# Side-chain replacements in a nanobody against a NIPSNAP domain-containing protein

The target is a bacterial NIPSNAP domain-containing protein.

Target sequence: MNLRNILMDIHALEEDLIFFENKYGVRSETFYAVYSMGEEPEDDNWVLDFGEWGSVYKTWLVRQAEYRNEVQRIQQQTLTLNGLIQVIQSPVTQPIPA

Starting nanobody, numbered sequentially along the chain: DVQLQASGGGSVQAGGSLRLSCVASQNISSDDLMGWYRQVPGSQRERVALILKDRTRSAGSVEGRFTISRDNAKNSIYLQMNNLKPEDSAVYYCRALAGGSYWGQGTQVTVSS

Predicted structure:
Amino acid sequence: MNLRNILMDIHALEEDLIFFENKYGVRSETFYAVYSMGEEPEDDNWVLDFGEWGSVYKTWLVRQAEYRNEVQRIQQQTLTLNGLIQVIQSPVTQPIPA
Amino acid sequence: DVQLQASGGGSVQAGGSLRLSCVASQNISSDDLMGWYRQVPGSQRERVALILKDRTRSAGSVEGRFTISRDNAKNSIYLQMNNLKPEDSAVYYCRALAGGSYWGQGTQVTVSS
């Protein structure tokens, strides 16, 4: 998986999160902590939004973990920020299989 | 990466029905959200119907007229659209949130008055 592609996916998901955060005035982490405990929305107009918001946040967590794992894999080859940036900015570079 | 292919759009008269299909290139867990969205040129994309596990939700504007369903054996979701209105005219997109956010290419629905 290309780090640049993972990062772009994270940014797209964050745009969705920001949309909901602005609409409801609650940070996504706070929303998800309450929502994941099974709270049903009292307003029918919110039901669709909360389903999507929760799924976007869950997916964002997965992509965040994938990004961290891929960086850790690259760091086994270089311990410097400059080295990491050079790997990321190389469009033909592939992650090395474990 | 999941690839999604939407189909089933077309032209119908007001009051008619259409059934949209969306096929995924691989199995999508029932714990992952799938859904239908629509967009009219120049407007923001609108949420139409979502399915997560065996629970479904629909936008108020289509309540009682559109039904989302899933067939896990075929890696597919469907949108049954009844009593169509001119305001339902849009490009319909399917989406899967399954380790990433994936979108189909869209299928055009046009409803004539």
């Amino acid at each position: 998986m290309n780090l640049r592609n993972i990062l772009m996916d994270i940014h797209a998901l964050e745009e969705d999160l920001i949309f909901f955060e602005n609409k409801y005035g609650v940070r996504s982490e706070t929303f998800y902590a309450v929502y994941s405990m099974g709270e049903e929305p009292e307003d029918d107009n919110w039901v669709l939004d909360f389903g999507e918001w929760g799924s976007v946040y869950k997916t964002w967590l997965v992509r965040q973990a994938e990004y961290r794992n891929e960086v850790q894999r690259i760091q086994q080859q270089t311990l410097t920020l400059n080295g990491l940036i050079q790997v990321i900015q190389s469009p033909v570079t592939q992650p090395i299989p474990a | 990466d999941v690839q999604l292919q939407a189909s089933g759009g077309g032209s119908v008269q007001a009051g008619g029905s259409l059934r949209l299909s969306c096929v995924a290139s691989q199995n999508i867990s029932s714990d992952d959200l799938m859904g239908w969205y629509r967009q009219v040129p120049g407007s923001q994309r609108e949420r139409v119907a979502l399915i997560l596990k065996d629970r479904t939700r629909s936008a108020g504007s289509v309540e009682g007229r559109f039904t989302i369903s899933r067939d896990n054996a075929k890696n597919s979701i469907y949108l049954q659209m009844n009593n169509l209105k001119p305001e339902d005219s849009a490009v319909y997109y399917c989406r899967a949130l399954a380790g990433g956010s994936y979108w189909g290419q869209g299928t055009q629905v046009t409803v004539s008055s």

All structures here are modeled, and every verdict on binding is a prediction drawn from them, not a measurement.

## Step 1: L52→T

Replacing L52 in CDR2 with threonine comes out behind the starting nanobody, the first template, in the prediction. Leucine only grazes target S55, and the variant cannot be placed reliably. So light a contact does not readily explain the loss.

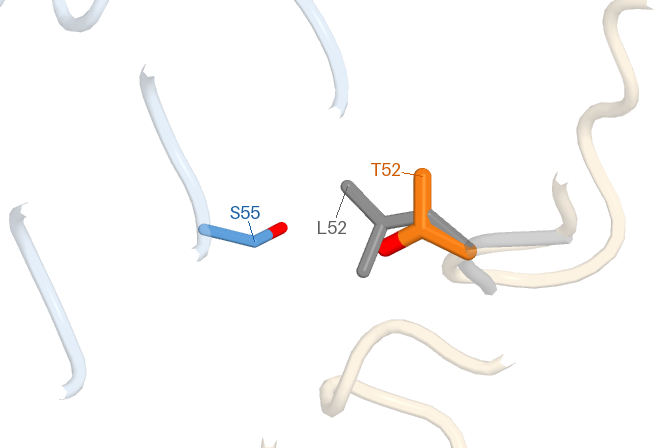
L52→T laid onto the template's pose, with the old side chain gray, the new one orange and target S55 blue. Only one of the repeated predictions is pictured each time, with dashes for its possible hydrogen bonds; some don't hold up in repeat predictions, and the text doesn't count them.

## Step 2: L97→E

L97→E, in CDR3, scores far below the template. Leucine rests against S55 and V56 on a target helix, while the glutamate variant has no dependable pose. A charge probably suits this partly nonpolar patch poorly, especially with target E52 nearby.

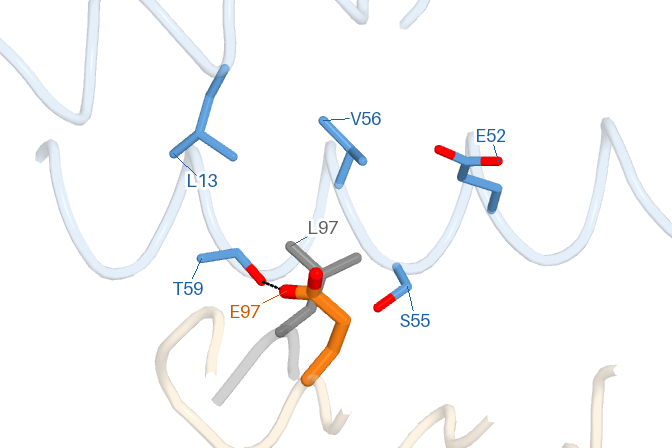
L97→E with target L13, E52, S55, V56 and T59.

## Step 3: S30→D

Predicted affinity is essentially unchanged by S30→D in CDR1. Neither serine nor aspartate keeps a lasting contact with the target, which may be why the added charge matters little. The template retains serine.

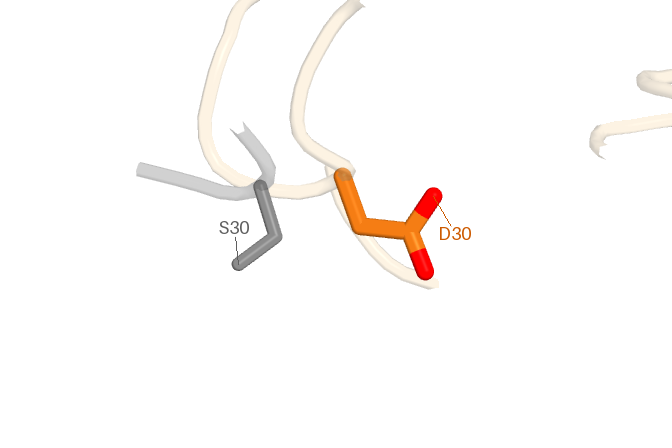
S30→D, with no target residue near enough to draw.

## Step 4: S101→E

With S101→E in CDR3, predicted affinity is lower. Serine brushes target L13 and T59, whereas glutamate's placement is uncertain. Repulsion from nearby target D16 is one possible cause.

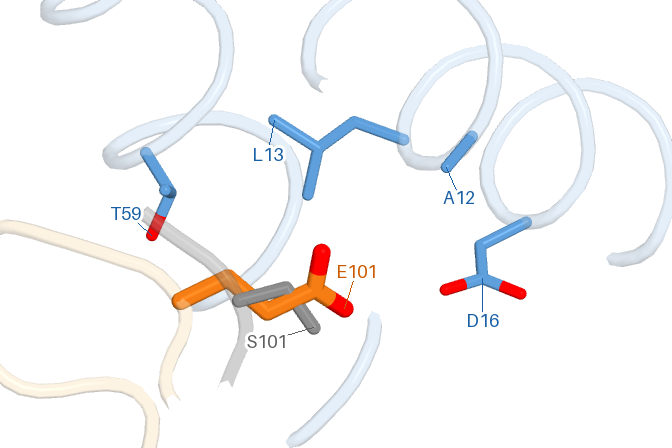
S101→E beside target A12, L13, D16 and T59.

## Step 5: L50→F

The CDR2 replacement L50→F comes out about level with the template. Leucine lies against target L48 and E52, and phenylalanine against E52 alone. The larger nonpolar side chain seems tolerated without offering an advantage, so leucine stays.

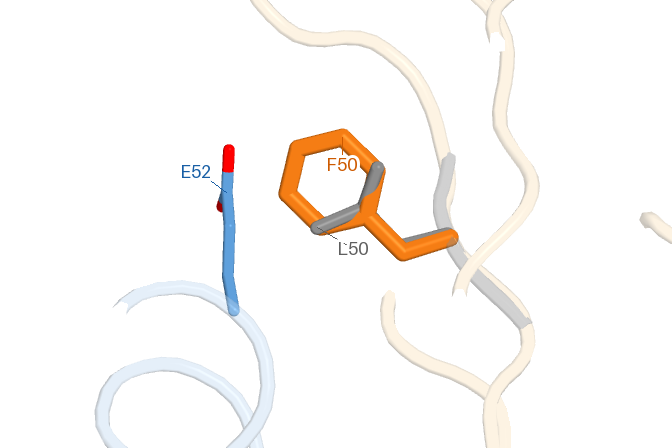
L50→F near target E52, with the template laid onto the new pose.

## Step 6: S58→Y

S58→Y, also in CDR2, scores below the template. Serine makes only glancing contact with target L48, and the model finds no convincing arrangement with tyrosine. The ring may be too bulky for this edge of the interface.

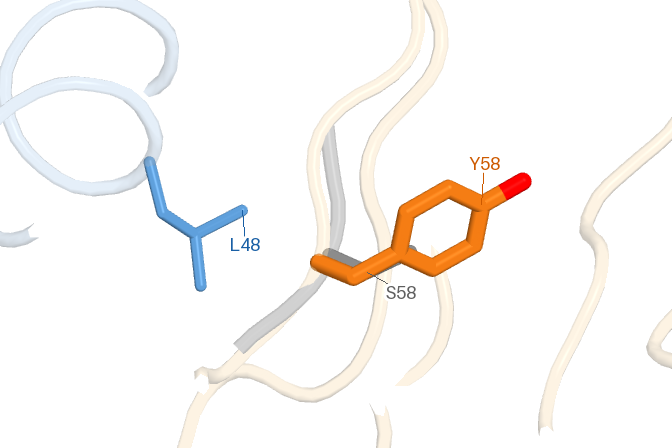
S58→Y laid onto the template's pose, next to target L48.

## Step 7: R95→I

Predicted affinity is much lower after R95→I in CDR3. Arginine forms salt bridges with target D16 and E52, and the isoleucine variant cannot be positioned with confidence. A short hydrocarbon cannot pair with either carboxylate, which likely accounts for the drop.

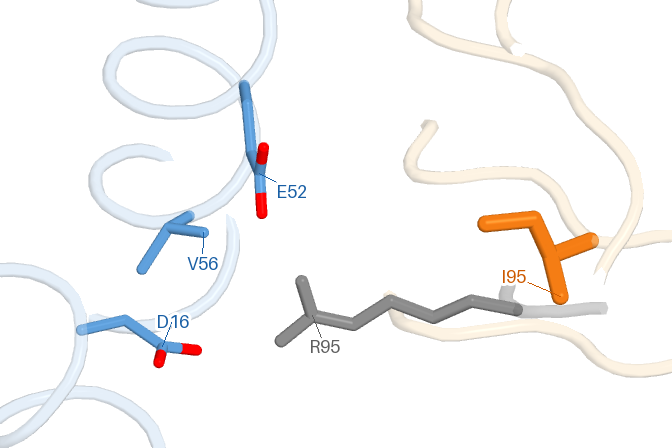
R95→I with target D16, E52 and V56.

## Step 8: R95→Y

R95→Y comes out far behind in the prediction. The bridges to target D16 and E52 give way to an unresolved pose. Tyrosine is long and can donate a hydrogen bond, but it is neutral, so both replacements point to a need for arginine's positive charge.

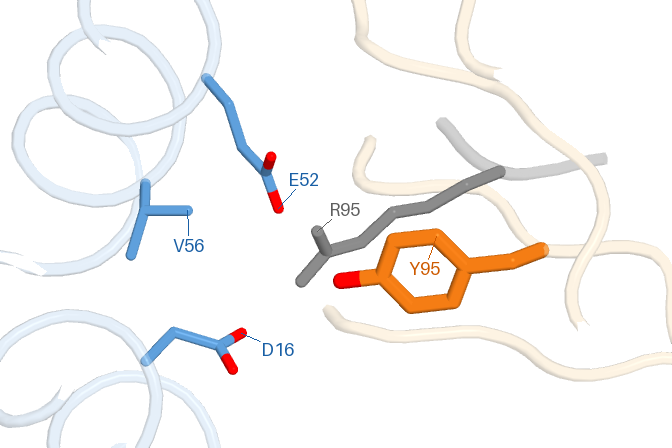
R95→Y with target D16, E52 and V56.

## Step 9: L97→T

L97→T scores below the template. Leucine's fit against target S55 and V56 has no trustworthy counterpart in the variant. Threonine is shorter and more polar, and probably covers that surface less well.

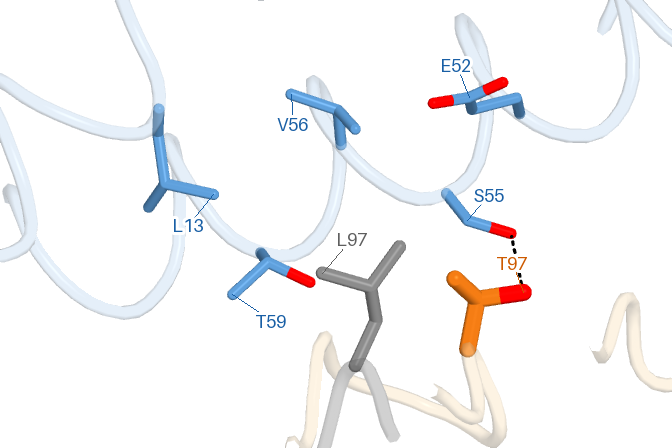
L97→T among target L13, E52, S55, V56 and T59.

## Step 10: L97→I

With L97→I, predicted affinity is far lower. Isoleucine matches leucine in size and hydrophobicity, yet yields no reliable placement against target S55 and V56. Shape therefore appears to matter: isoleucine and threonine both branch next to the backbone, while leucine branches farther out. The contacts do not explain why threonine costs less.

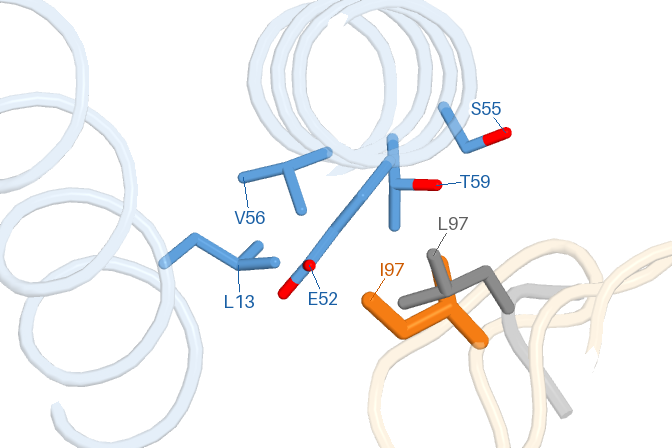
L97→I among target L13, E52, S55, V56 and T59.

## Step 11: L50→H

The prediction puts L50→H behind the template. Leucine leans on target L48 and E52, but histidine's contacts remain undetermined. Since phenylalanine is tolerated here, polarity is a likelier cause than the presence of a ring.

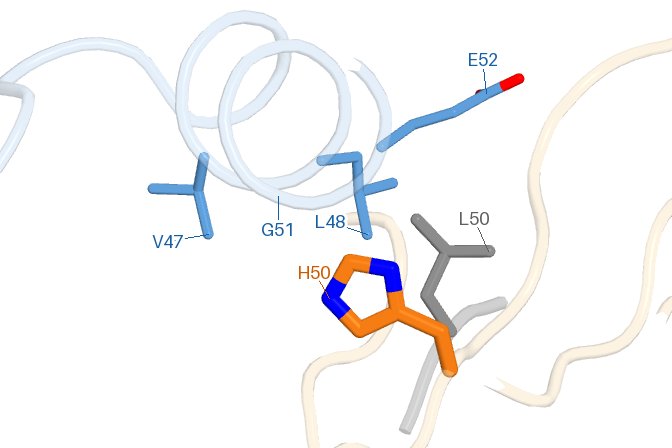
L50→H with target V47, L48, G51 and E52.

## Step 12: G99→W

G99→W in CDR3 scores below the template. Glycine hydrogen-bonds through its backbone to target R63, and the tryptophan variant settles into no clear pose. A large side chain may crowd the target helix or disfavor the loop shape behind that bond.

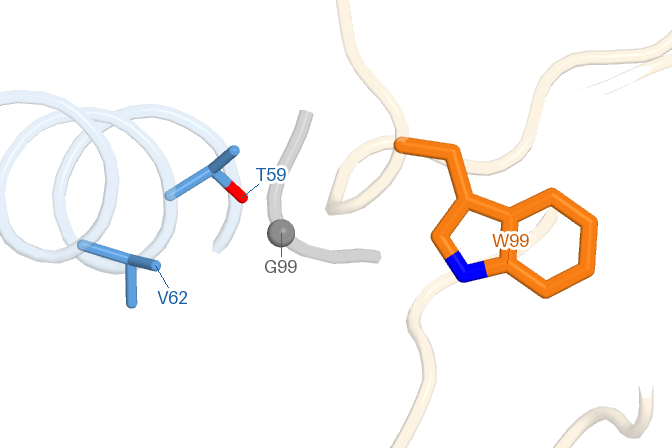
G99→W laid onto the template's pose, near target T59 and V62.

## Step 13: L50→Y

Predicted affinity is lower with L50→Y. The model cannot say what becomes of leucine's packing against target L48 and E52. Tyrosine differs from the tolerated phenylalanine only by a hydroxyl, suggesting again that this position prefers a wholly nonpolar side chain.

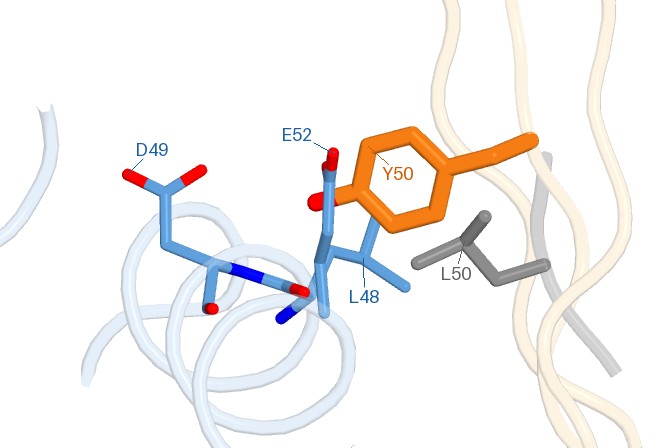
L50→Y with target L48, D49 and E52.

## Step 14: S101→N

S101→N comes out ahead in the prediction and becomes the template. Where serine merely skims target L13 and T59, asparagine packs against L13 and makes a backbone hydrogen bond with target D9. Binder L97 also gains contact with target T59. A neutral amide may seat CDR3 more closely, without the charge that glutamate brings to this acidic neighborhood.

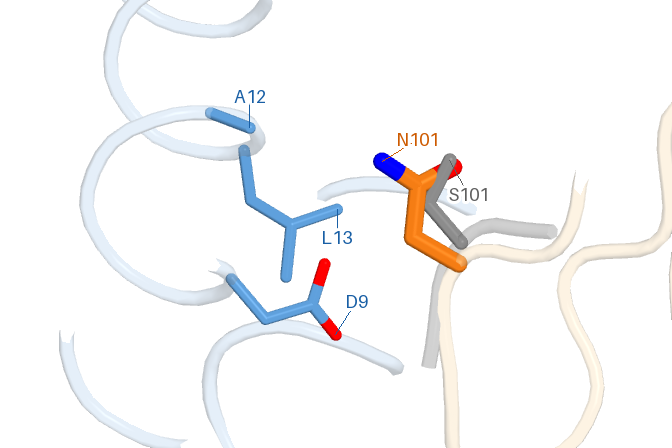
S101→N beside target D9, A12 and L13.

## Step 15: R57→L

R57→L in CDR2 scores above the template and is carried forward together with N101. Both arginine and leucine lie against target V47 and L48, and elsewhere binder R47 gains packing against target D49. The partners at position 57 are unchanged, so the benefit plausibly comes from covering nonpolar side chains with a hydrocarbon that carries no charge.

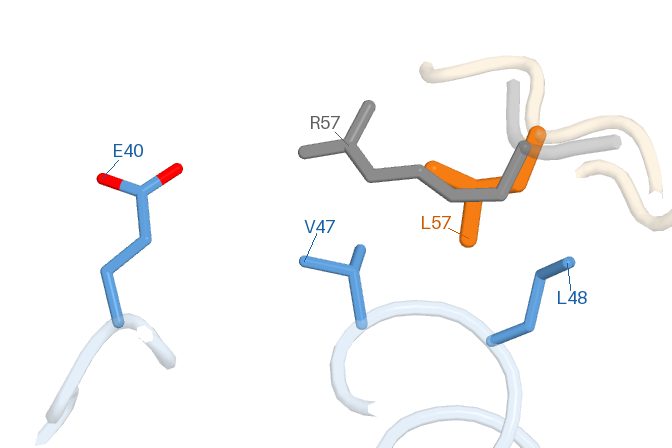
R57→L with target E40, V47 and L48.

## Step 16: N101→S

Restoring serine by N101→S, with L57 in place, comes out behind in the prediction. The bond to target D9 disappears, leaving only faint contact with target L13 and T59. Binder R47 also comes close to the like charge of target K23. Asparagine thus appears useful with either residue at position 57, and the template keeps it.

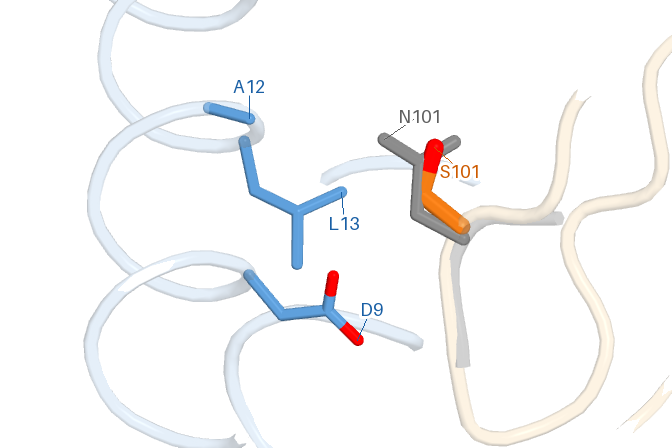
N101→S beside target D9, A12 and L13.

## The design with R57→L and S101→N

The best design has this sequence: DVQLQASGGGSVQAGGSLRLSCVASQNISSDDLMGWYRQVPGSQRERVALILKDRTLSAGSVEGRFTISRDNAKNSIYLQMNNLKPEDSAVYYCRALAGGNYWGQGTQVTVSS

Its predicted affinity is far higher than that of the starting nanobody, and its interface is modeled with moderate confidence. The model also shows salt bridges from binder D32, R47 and R55 to target K58, D49 and E40, respectively, and a hydrogen bond from binder Y102 to target R63. These additions cannot be assigned to either replacement alone.

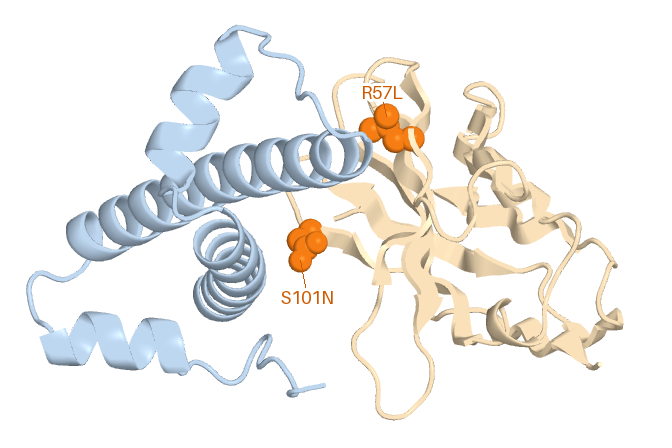
The final complex, with the target pale blue, the binder pale orange and the side chains from R57→L and S101→N as orange spheres.

## What the target wants from a binder

The predictions favor positive charge facing the acidic center of this largely helical site. Binder R95 bridges target D16 and E52, and both neutral replacements are very costly. Framework residues Y37 and R47 also engage target E52, while binder D31 and L33 meet target K58 and S55, though none of these is varied.

Around that center, the predictions favor nonpolar side chains of suitable shape: leucine at binder position 97 against target S55, V56 and T59, leucine at 57 against target V47 and L48, and leucine or phenylalanine at 50. In CDR3, they prefer asparagine at 101, facing target D9 and L13, and glycine at 99, bonded to target R63.

They argue against glutamate at binder positions 97 and 101, branching next to the backbone at 97, polar rings at 50, large aromatics at 58 and 99, and threonine at 52.